Target, a universal stress family protein from Veillonellaceae: MNGYKKIVVPYDGSTHAQLALDHAASLAKVTGGTLIILYVASLTSAMTRISGFFGSYDAGAVAEQVQQKGEVVLHKAKASVPVEIETDEIFEVGSPGAVIISVADRIGAELIVMGSRGLGTFAGVALGSVSTYVLEHAKIPVIVVK

Starting minibinder: NEIKRRWLKELREDMRELEEMEERIERQIRENEGSEDEDDLEMQREDVRFFKKIIRKFIERLERELQ

Co-folded model of the target and the binder:
Amino acid sequence: MNGYKKIVVPYDGSTHAQLALDHAASLAKVTGGTLIILYVASLTSAMTRISGFFGSYDAGAVAEQVQQKGEVVLHKAKASVPVEIETDEIFEVGSPGAVIISVADRIGAELIVMGSRGLGTFAGVALGSVSTYVLEHAKIPVIVVK
Amino acid sequence: NEIKRRWLKELREDMRELEEMEERIERQIRENEGSEDEDDLEMQREDVRFFKKIIRKFIERLERELQ
């Protein structure tokens, strides 16, 4: 019985995230599981102000740019995974650690595989703080890849 | 125009915060040159630059509208 049918892999394009994705892909080959590649875009106070100042059209244009940036990253991630391994991509906005936990819970993920570093944002998130947060709050197994 | 001047002031403050964040990240990059953290820090710097570019366009738009 293979217990890891849904594996969440937070991914930001960094070397650490790629190493984690590579390990997750090797595991999925053995388990027959699906890799759920997750990109988390952080909001800034400026994006909230632009939405309020300039209205829905301009807010939508900014959101589209942010989403396009994340889609490029997710596309590179998917392209790096062997074709026989099933993948799905999720784009979310928010605080990386909290979003990772929330997504894993929502989709019924059985495992999180992530880098020891990375996934930080310019919003002042310390290096390694995301993996520490996930380890402390996840209700499922977490593999932290160094 | 008074409302737009307030918006401009607030976006300029946001830009200063991003500039300070970029400077902090650049110092961390220098302090971690050649380490496994350098790649992660460079990704953070590029994210800050991405948002600075977006915000700058709206600042310039307000500056033109107030002329």

The binder lays two helices across a largely helical site. The target offers nonpolar side chains, including Met47, Ile50, Phe53, Phe54 and Val62, alongside charged Arg49, Asp58 and Lys69. Its loops contribute Thr44 and Phe122, among others.

Every structure and change in binding here is computed, not measured. Each candidate is built on, and compared with, the best design so far, called the reference.

## Glycine at 61

Q: In deciding what to keep, should we expect R61G to bind worse than the reference, or at least as well?

A: Worse, by prediction. Arg61, on the binder's second helix, packs against the target's Phe54 and forms a salt bridge with its Asp58. Glycine can do neither and tends to loosen helices. No reliable bound structure emerges.

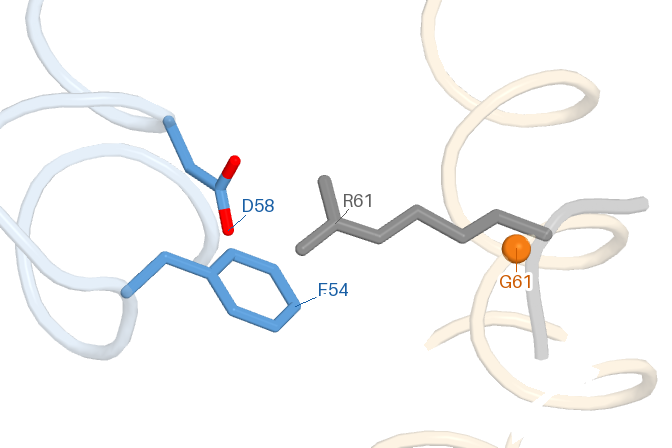
R61G beside target Phe54 and Asp58, with the old side chain gray, the new orange and target residues blue. Throughout, dashed lines are the polar contacts of just the one model drawn; the discussion ignores those that don't recur across predictions.

## Histidine at 58

Q: Would F58H make a stronger or a weaker candidate?

A: Weaker, the prediction suggests. The binder's Phe58, in the second helix, nestles among target Ile50, Phe54, Asp58 and Val62. Histidine's smaller, more polar ring probably suits this mostly oily pocket less well, though the candidate's placement is uncertain.

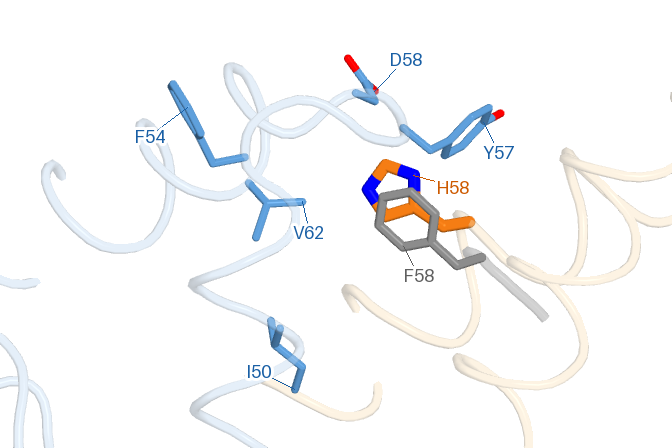
F58H among target Ile50, Phe54, Asp58 and Val62.

## Valine at 54

Q: Does I54V weaken or strengthen the association?

A: It is predicted to weaken it. The binder's Ile54, a turn before position 58, rests against target Val62. Valine is one carbon shorter and may not reach, but there is no trustworthy complex to confirm this.

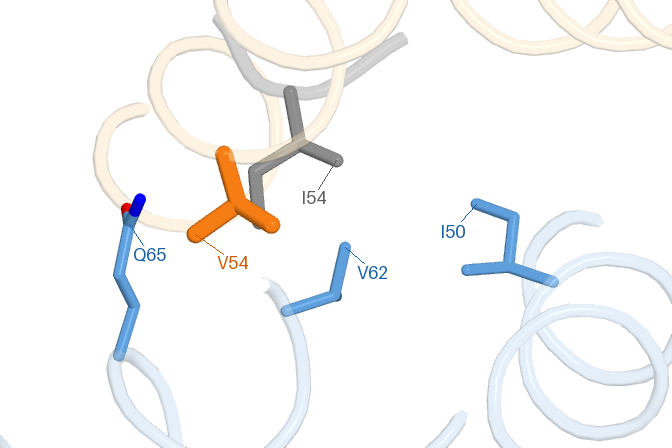
I54V near target Ile50, Val62 and Gln65.

## Phenylalanine at 18

Q: What is the impact of L18F on binding strength?

A: Predicted strength increases. Leu18, on the binder's first helix, only grazes target Phe122, whereas phenylalanine packs against both Phe122 and Thr44. The larger ring plausibly fills spare room beside these loops. Elsewhere, binder Glu10 gains packing with target Arg49 and binder Asp40 with target Thr15, while binder Phe51 loses target Thr44. L18F is carried forward.

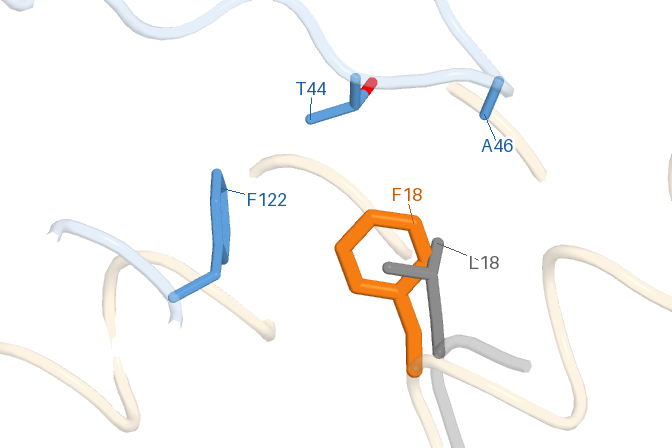
L18F beside target Thr44, Ala46 and Phe122.

## Positions 14, 37, 40 and 50

Q: Should D14E, D37E, D40L and F50L together worry us or reassure us?

A: Worry us, since binding is predicted to worsen greatly. In the reference, binder Asp14 forms a salt bridge with target Arg49, and binder Asp37 brushes target His16 and Arg117. Binder Asp40 hydrogen-bonds to target Thr15 and His16, which a leucine side chain cannot do. Binder Phe50 lies on target Gln65, Val66 and Lys69. The candidate has no dependable placement, and no substitution can be blamed individually.

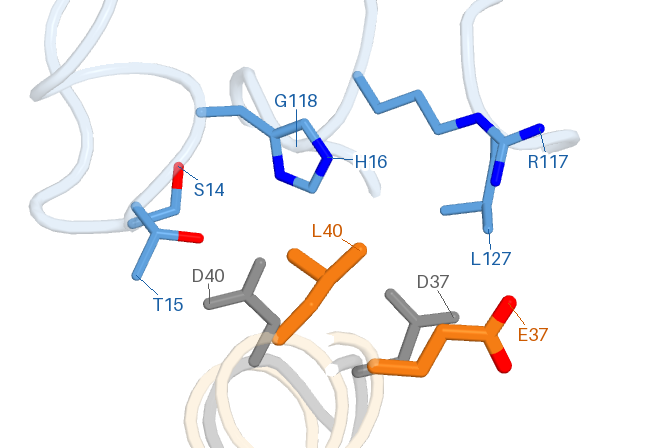
D40L and D37E near target Thr15, His16 and Arg117.

## Methionine at 7

Q: Would the binder bind better or worse after W7M?

A: Neither; predicted binding is similar. Trp7, in the binder's first helix, packs on target Phe53. Methionine keeps that contact and adds target Arg49. Binder Ile3 also reaches target Phe53, while binder Glu10 and Leu11 lose it. A flexible nonpolar chain apparently serves as well as the ring. The reference keeps tryptophan.

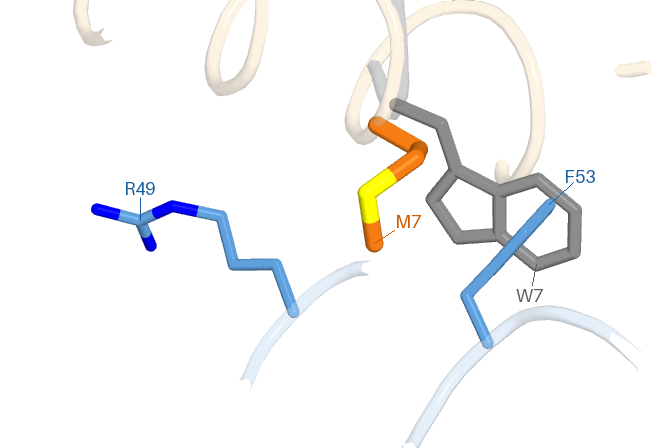
W7M beside target Arg49 and Phe53.

## Methionine at 61

Q: When choosing designs to keep, should we place R61M below the reference, level with it or above it?

A: Far below, in predicted binding. Methionine could in principle pack on target Phe54 as binder Arg61 does, but it cannot form the salt bridge with target Asp58. Taken with glycine, this suggests that the charge matters. Neither yields a convincing complex, so why methionine fares especially badly is unexplained.

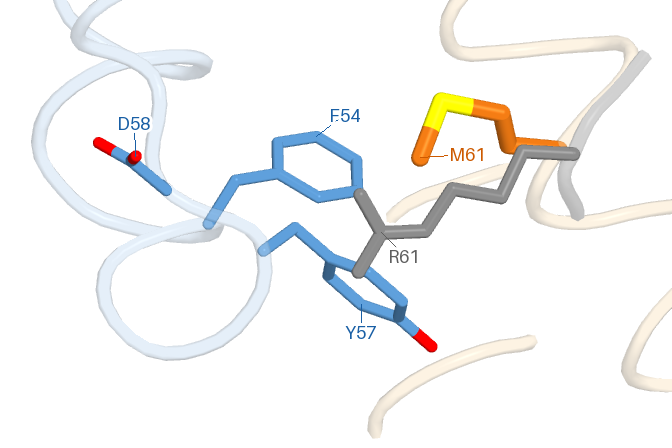
R61M near target Phe54, Tyr57 and Asp58.

## Valine at 55

Q: Is I55V a stronger or a weaker candidate for binding?

A: Stronger, as modelled. Ile55, on the binder's second helix, packs on target Ala46, while valine only skims Ala46 and Ile50. Binder Phe18 now packs on target Ala46, so trimming its neighbour may let the ring settle. I55V joins the reference.

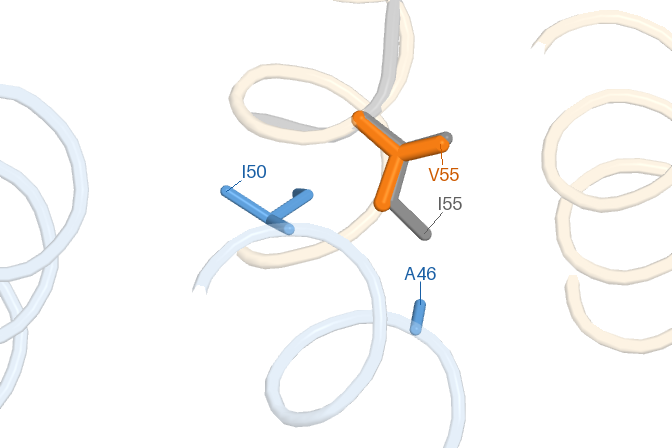
I55V beside target Ala46 and Ile50.

## Positions 10, 14, 37 and 51

Q: Do E10M, D14Q, D37H and F51W together weaken or strengthen the association?

A: They are predicted to weaken it sharply. Binder Glu10 and Asp14 both form salt bridges with target Arg49, and their neutral replacements cannot. Binder Asp37 hardly reaches target His16. Binder Phe51 sits among target Met47, Val66 and Phe122, where tryptophan may be cramped. Lost charge and crowding are both plausible, but the binder cannot be placed reliably, and the causes stay entangled.

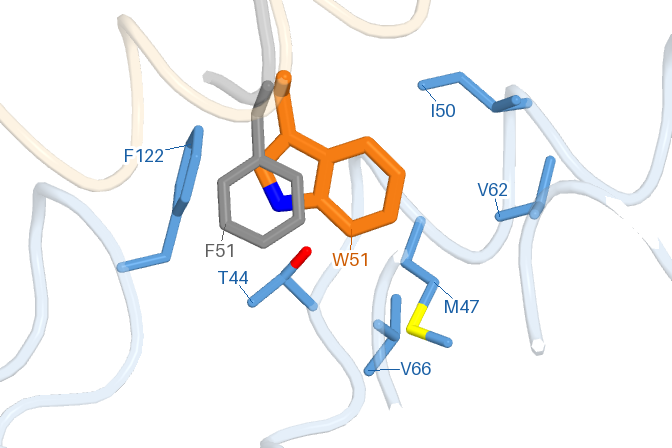
F51W among target Met47, Val66 and Phe122.

## Glycine at 3

Q: How does I3G affect binding strength?

A: Predicted strength is about unchanged. Near the start of the binder's first helix, neither isoleucine nor glycine touches the target consistently, so there is presumably little to lose. Isoleucine stays.

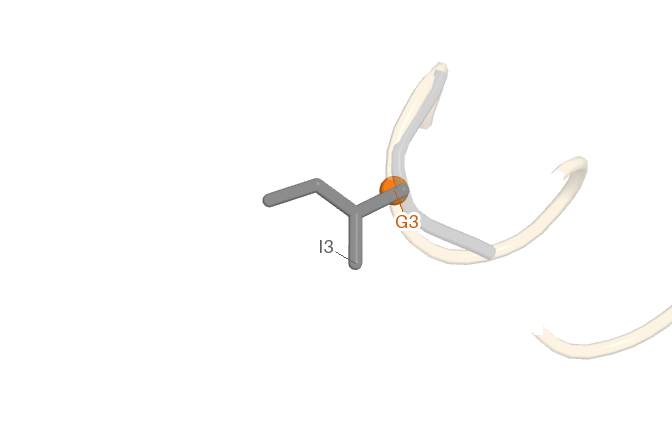
I3G, with no target residue close enough to draw.

## Positions 36, 37, 51 and 61

Q: Are E36D, D37I, F51L and R61A together cause for concern or for hope?

A: Concern, as predicted binding falls steeply. The binder's loop residue Glu36 and neighbouring Asp37 only graze target Thr15 and His16, respectively. F51L shrinks the side chain facing target Met47, Val66 and Phe122, and R61A removes the partner of target Asp58. The earlier substitutions at 61 make R61A a suspect, but it is not isolated here, and no credible complex is available.

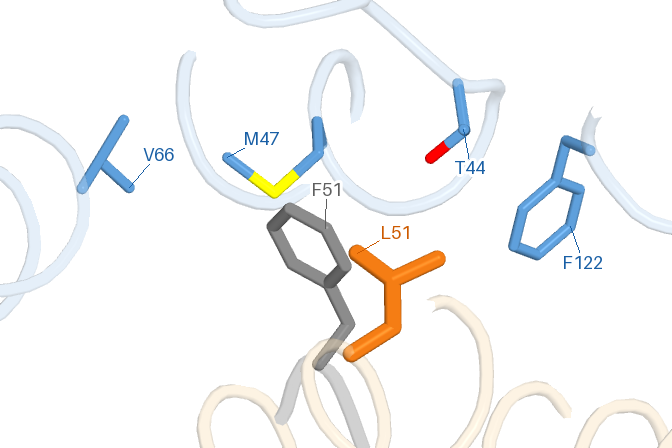
F51L near target Met47, Val66 and Phe122.

## Tyrosine at 18

Q: Will binding be better or worse after F18Y?

A: Worse, according to the prediction. Binder Phe18 packs on target Thr44, Ala46 and Phe122. Tyrosine keeps the last two but trades packing on Thr44 for a hydrogen bond. That bond perhaps fails to repay the cost of stripping water from the hydroxyl.

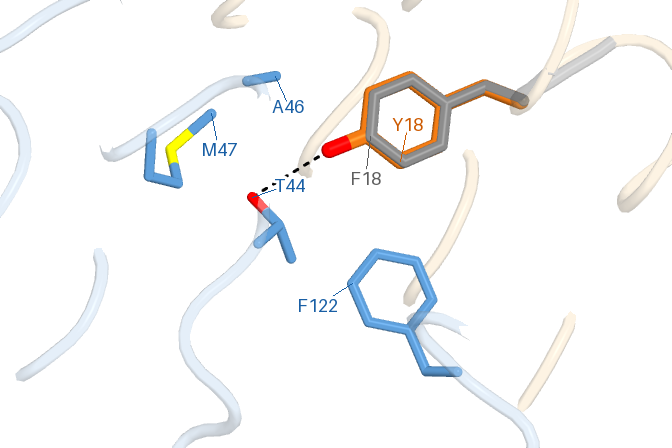
F18Y among target Thr44, Ala46 and Phe122.

## Aspartate at 51

Q: As we sort the designs, should F51D be expected to trail, match or beat the reference?

A: It should trail in predicted binding. Of binder Phe51's target partners, Met47, Val66 and Phe122, aspartate retains only Met47. Binder Leu11 and Asp14 also stop packing on target Arg49, and Asp14 loses a hydrogen bond to target Ser45. A negative charge in these nonpolar surroundings is probably costly.

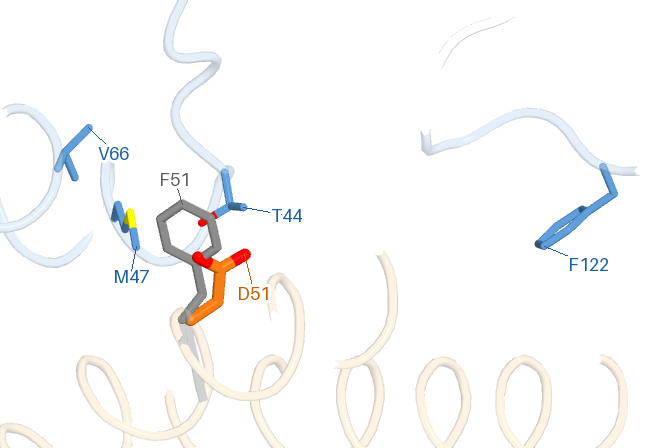
F51D near target Met47, Val66 and Phe122.

## Tryptophan at 50

Q: Would F50W give a stronger or a weaker candidate?

A: Much weaker, as computed. Phe50, on the binder's second helix, lies against target Gln65, Val66 and Lys69. Tryptophan's larger double ring may not fit that surface, though the bound arrangement is too uncertain to show a clash.

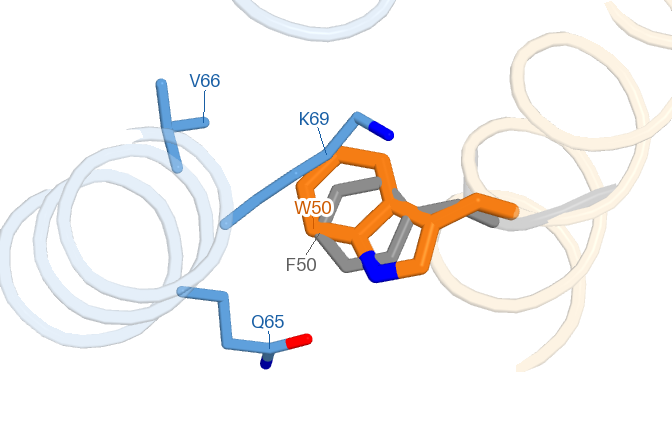
F50W beside target Gln65, Val66 and Lys69.

## Isoleucine at 11

Q: Does L11I strengthen or weaken the association?

A: It weakens the predicted association greatly. Leu11, in the binder's first helix, packs on target Arg49 and Phe53, whereas isoleucine meets Ile50 instead. The two are isomers, so shape is the likely issue: isoleucine branches next to the backbone and is less comfortable in a helix. The contacts alone do not explain so large a drop.

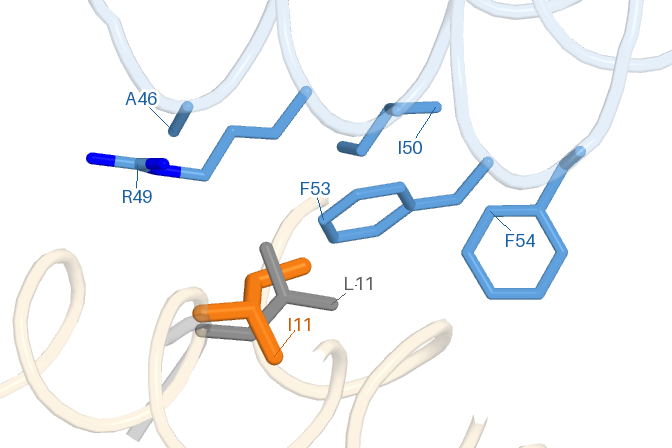
L11I among target Arg49, Ile50 and Phe53.

## Positions 21, 33, 51 and 58

Q: What do M21E, E33R, F51N and F58Y together do to binding strength?

A: Predicted strength increases, and all four are kept. Binder Tyr58 preserves packing on target Ile50, Phe54 and Asp58, loses Val62, and adds a hydrogen bond to Asp58. Unlike histidine, it retains the six-membered ring. Binder Glu21 gives up methionine's contact with target Phe122, and loop position 33 has no lasting contact before or after. Binder Asn51 only brushes target Thr44 and Met47, so phenylalanine is not indispensable there, and asparagine avoids aspartate's charge.

Binder Leu11 gains target Ile50, while binder Asp40 and Met43 gain target Leu119. The contacts that F51D cost binder Leu11 and Asp14 disappear here too, so those losses need not be decisive. No single substitution can take the credit.

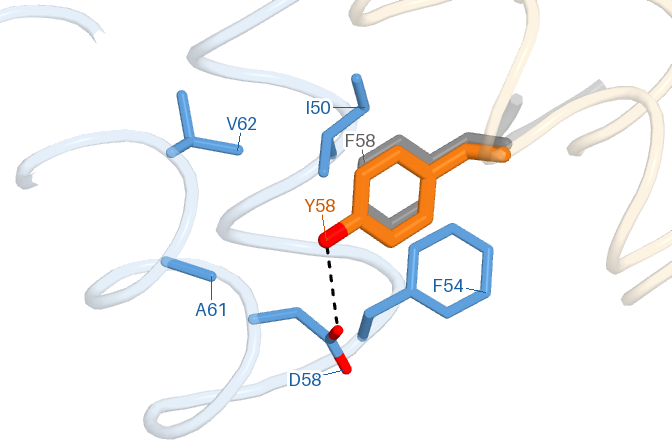
F58Y among target Ile50, Phe54, Asp58 and Val62.

## What the target asks of a binder

The best design overall carries L18F, M21E, E33R, F51N, I55V and F58Y. Its modelled interface is confident, and it is predicted to bind far better than the start.

Final binder: NEIKRRWLKELREDMREFEEEEERIERQIRENRGSEDEDDLEMQREDVRFNKKIVRKYIERLERELQ

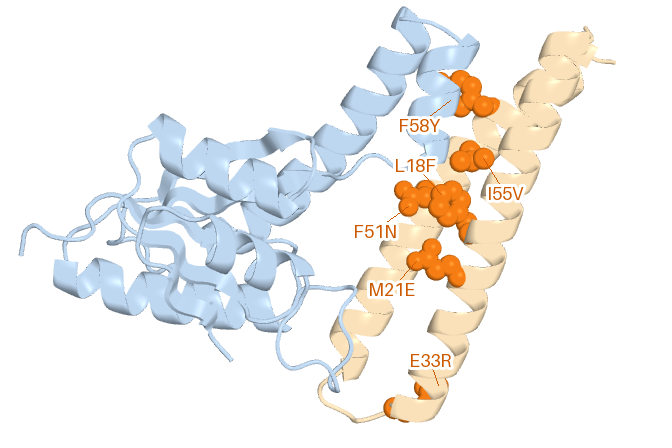
The final complex, with the target pale blue, the binder pale orange and side chains that differ from the start as orange spheres.

On the binder's first helix, the predictions favor leucine at 11 by target Ile50 and Phe53, and phenylalanine at 18 by target Thr44 and Ala46. Position 7 accepts tryptophan or methionine against target Phe53.

On the second helix, they favor phenylalanine at 50, isoleucine at 54, the smaller valine at 55, phenylalanine or tyrosine at 58, and arginine at 61 opposite target Asp58. The final interface also pairs binder Asp14 with target Arg49, binder Asp40 with target Thr15, binder Gln44 with the backbone of target Leu119, and binder Asp47 with target Lys69, though none is tested alone.

The predictions argue against isoleucine at 11, tyrosine at 18, tryptophan at 50, aspartate at 51, valine at 54, histidine at 58, and removing the positive charge at 61.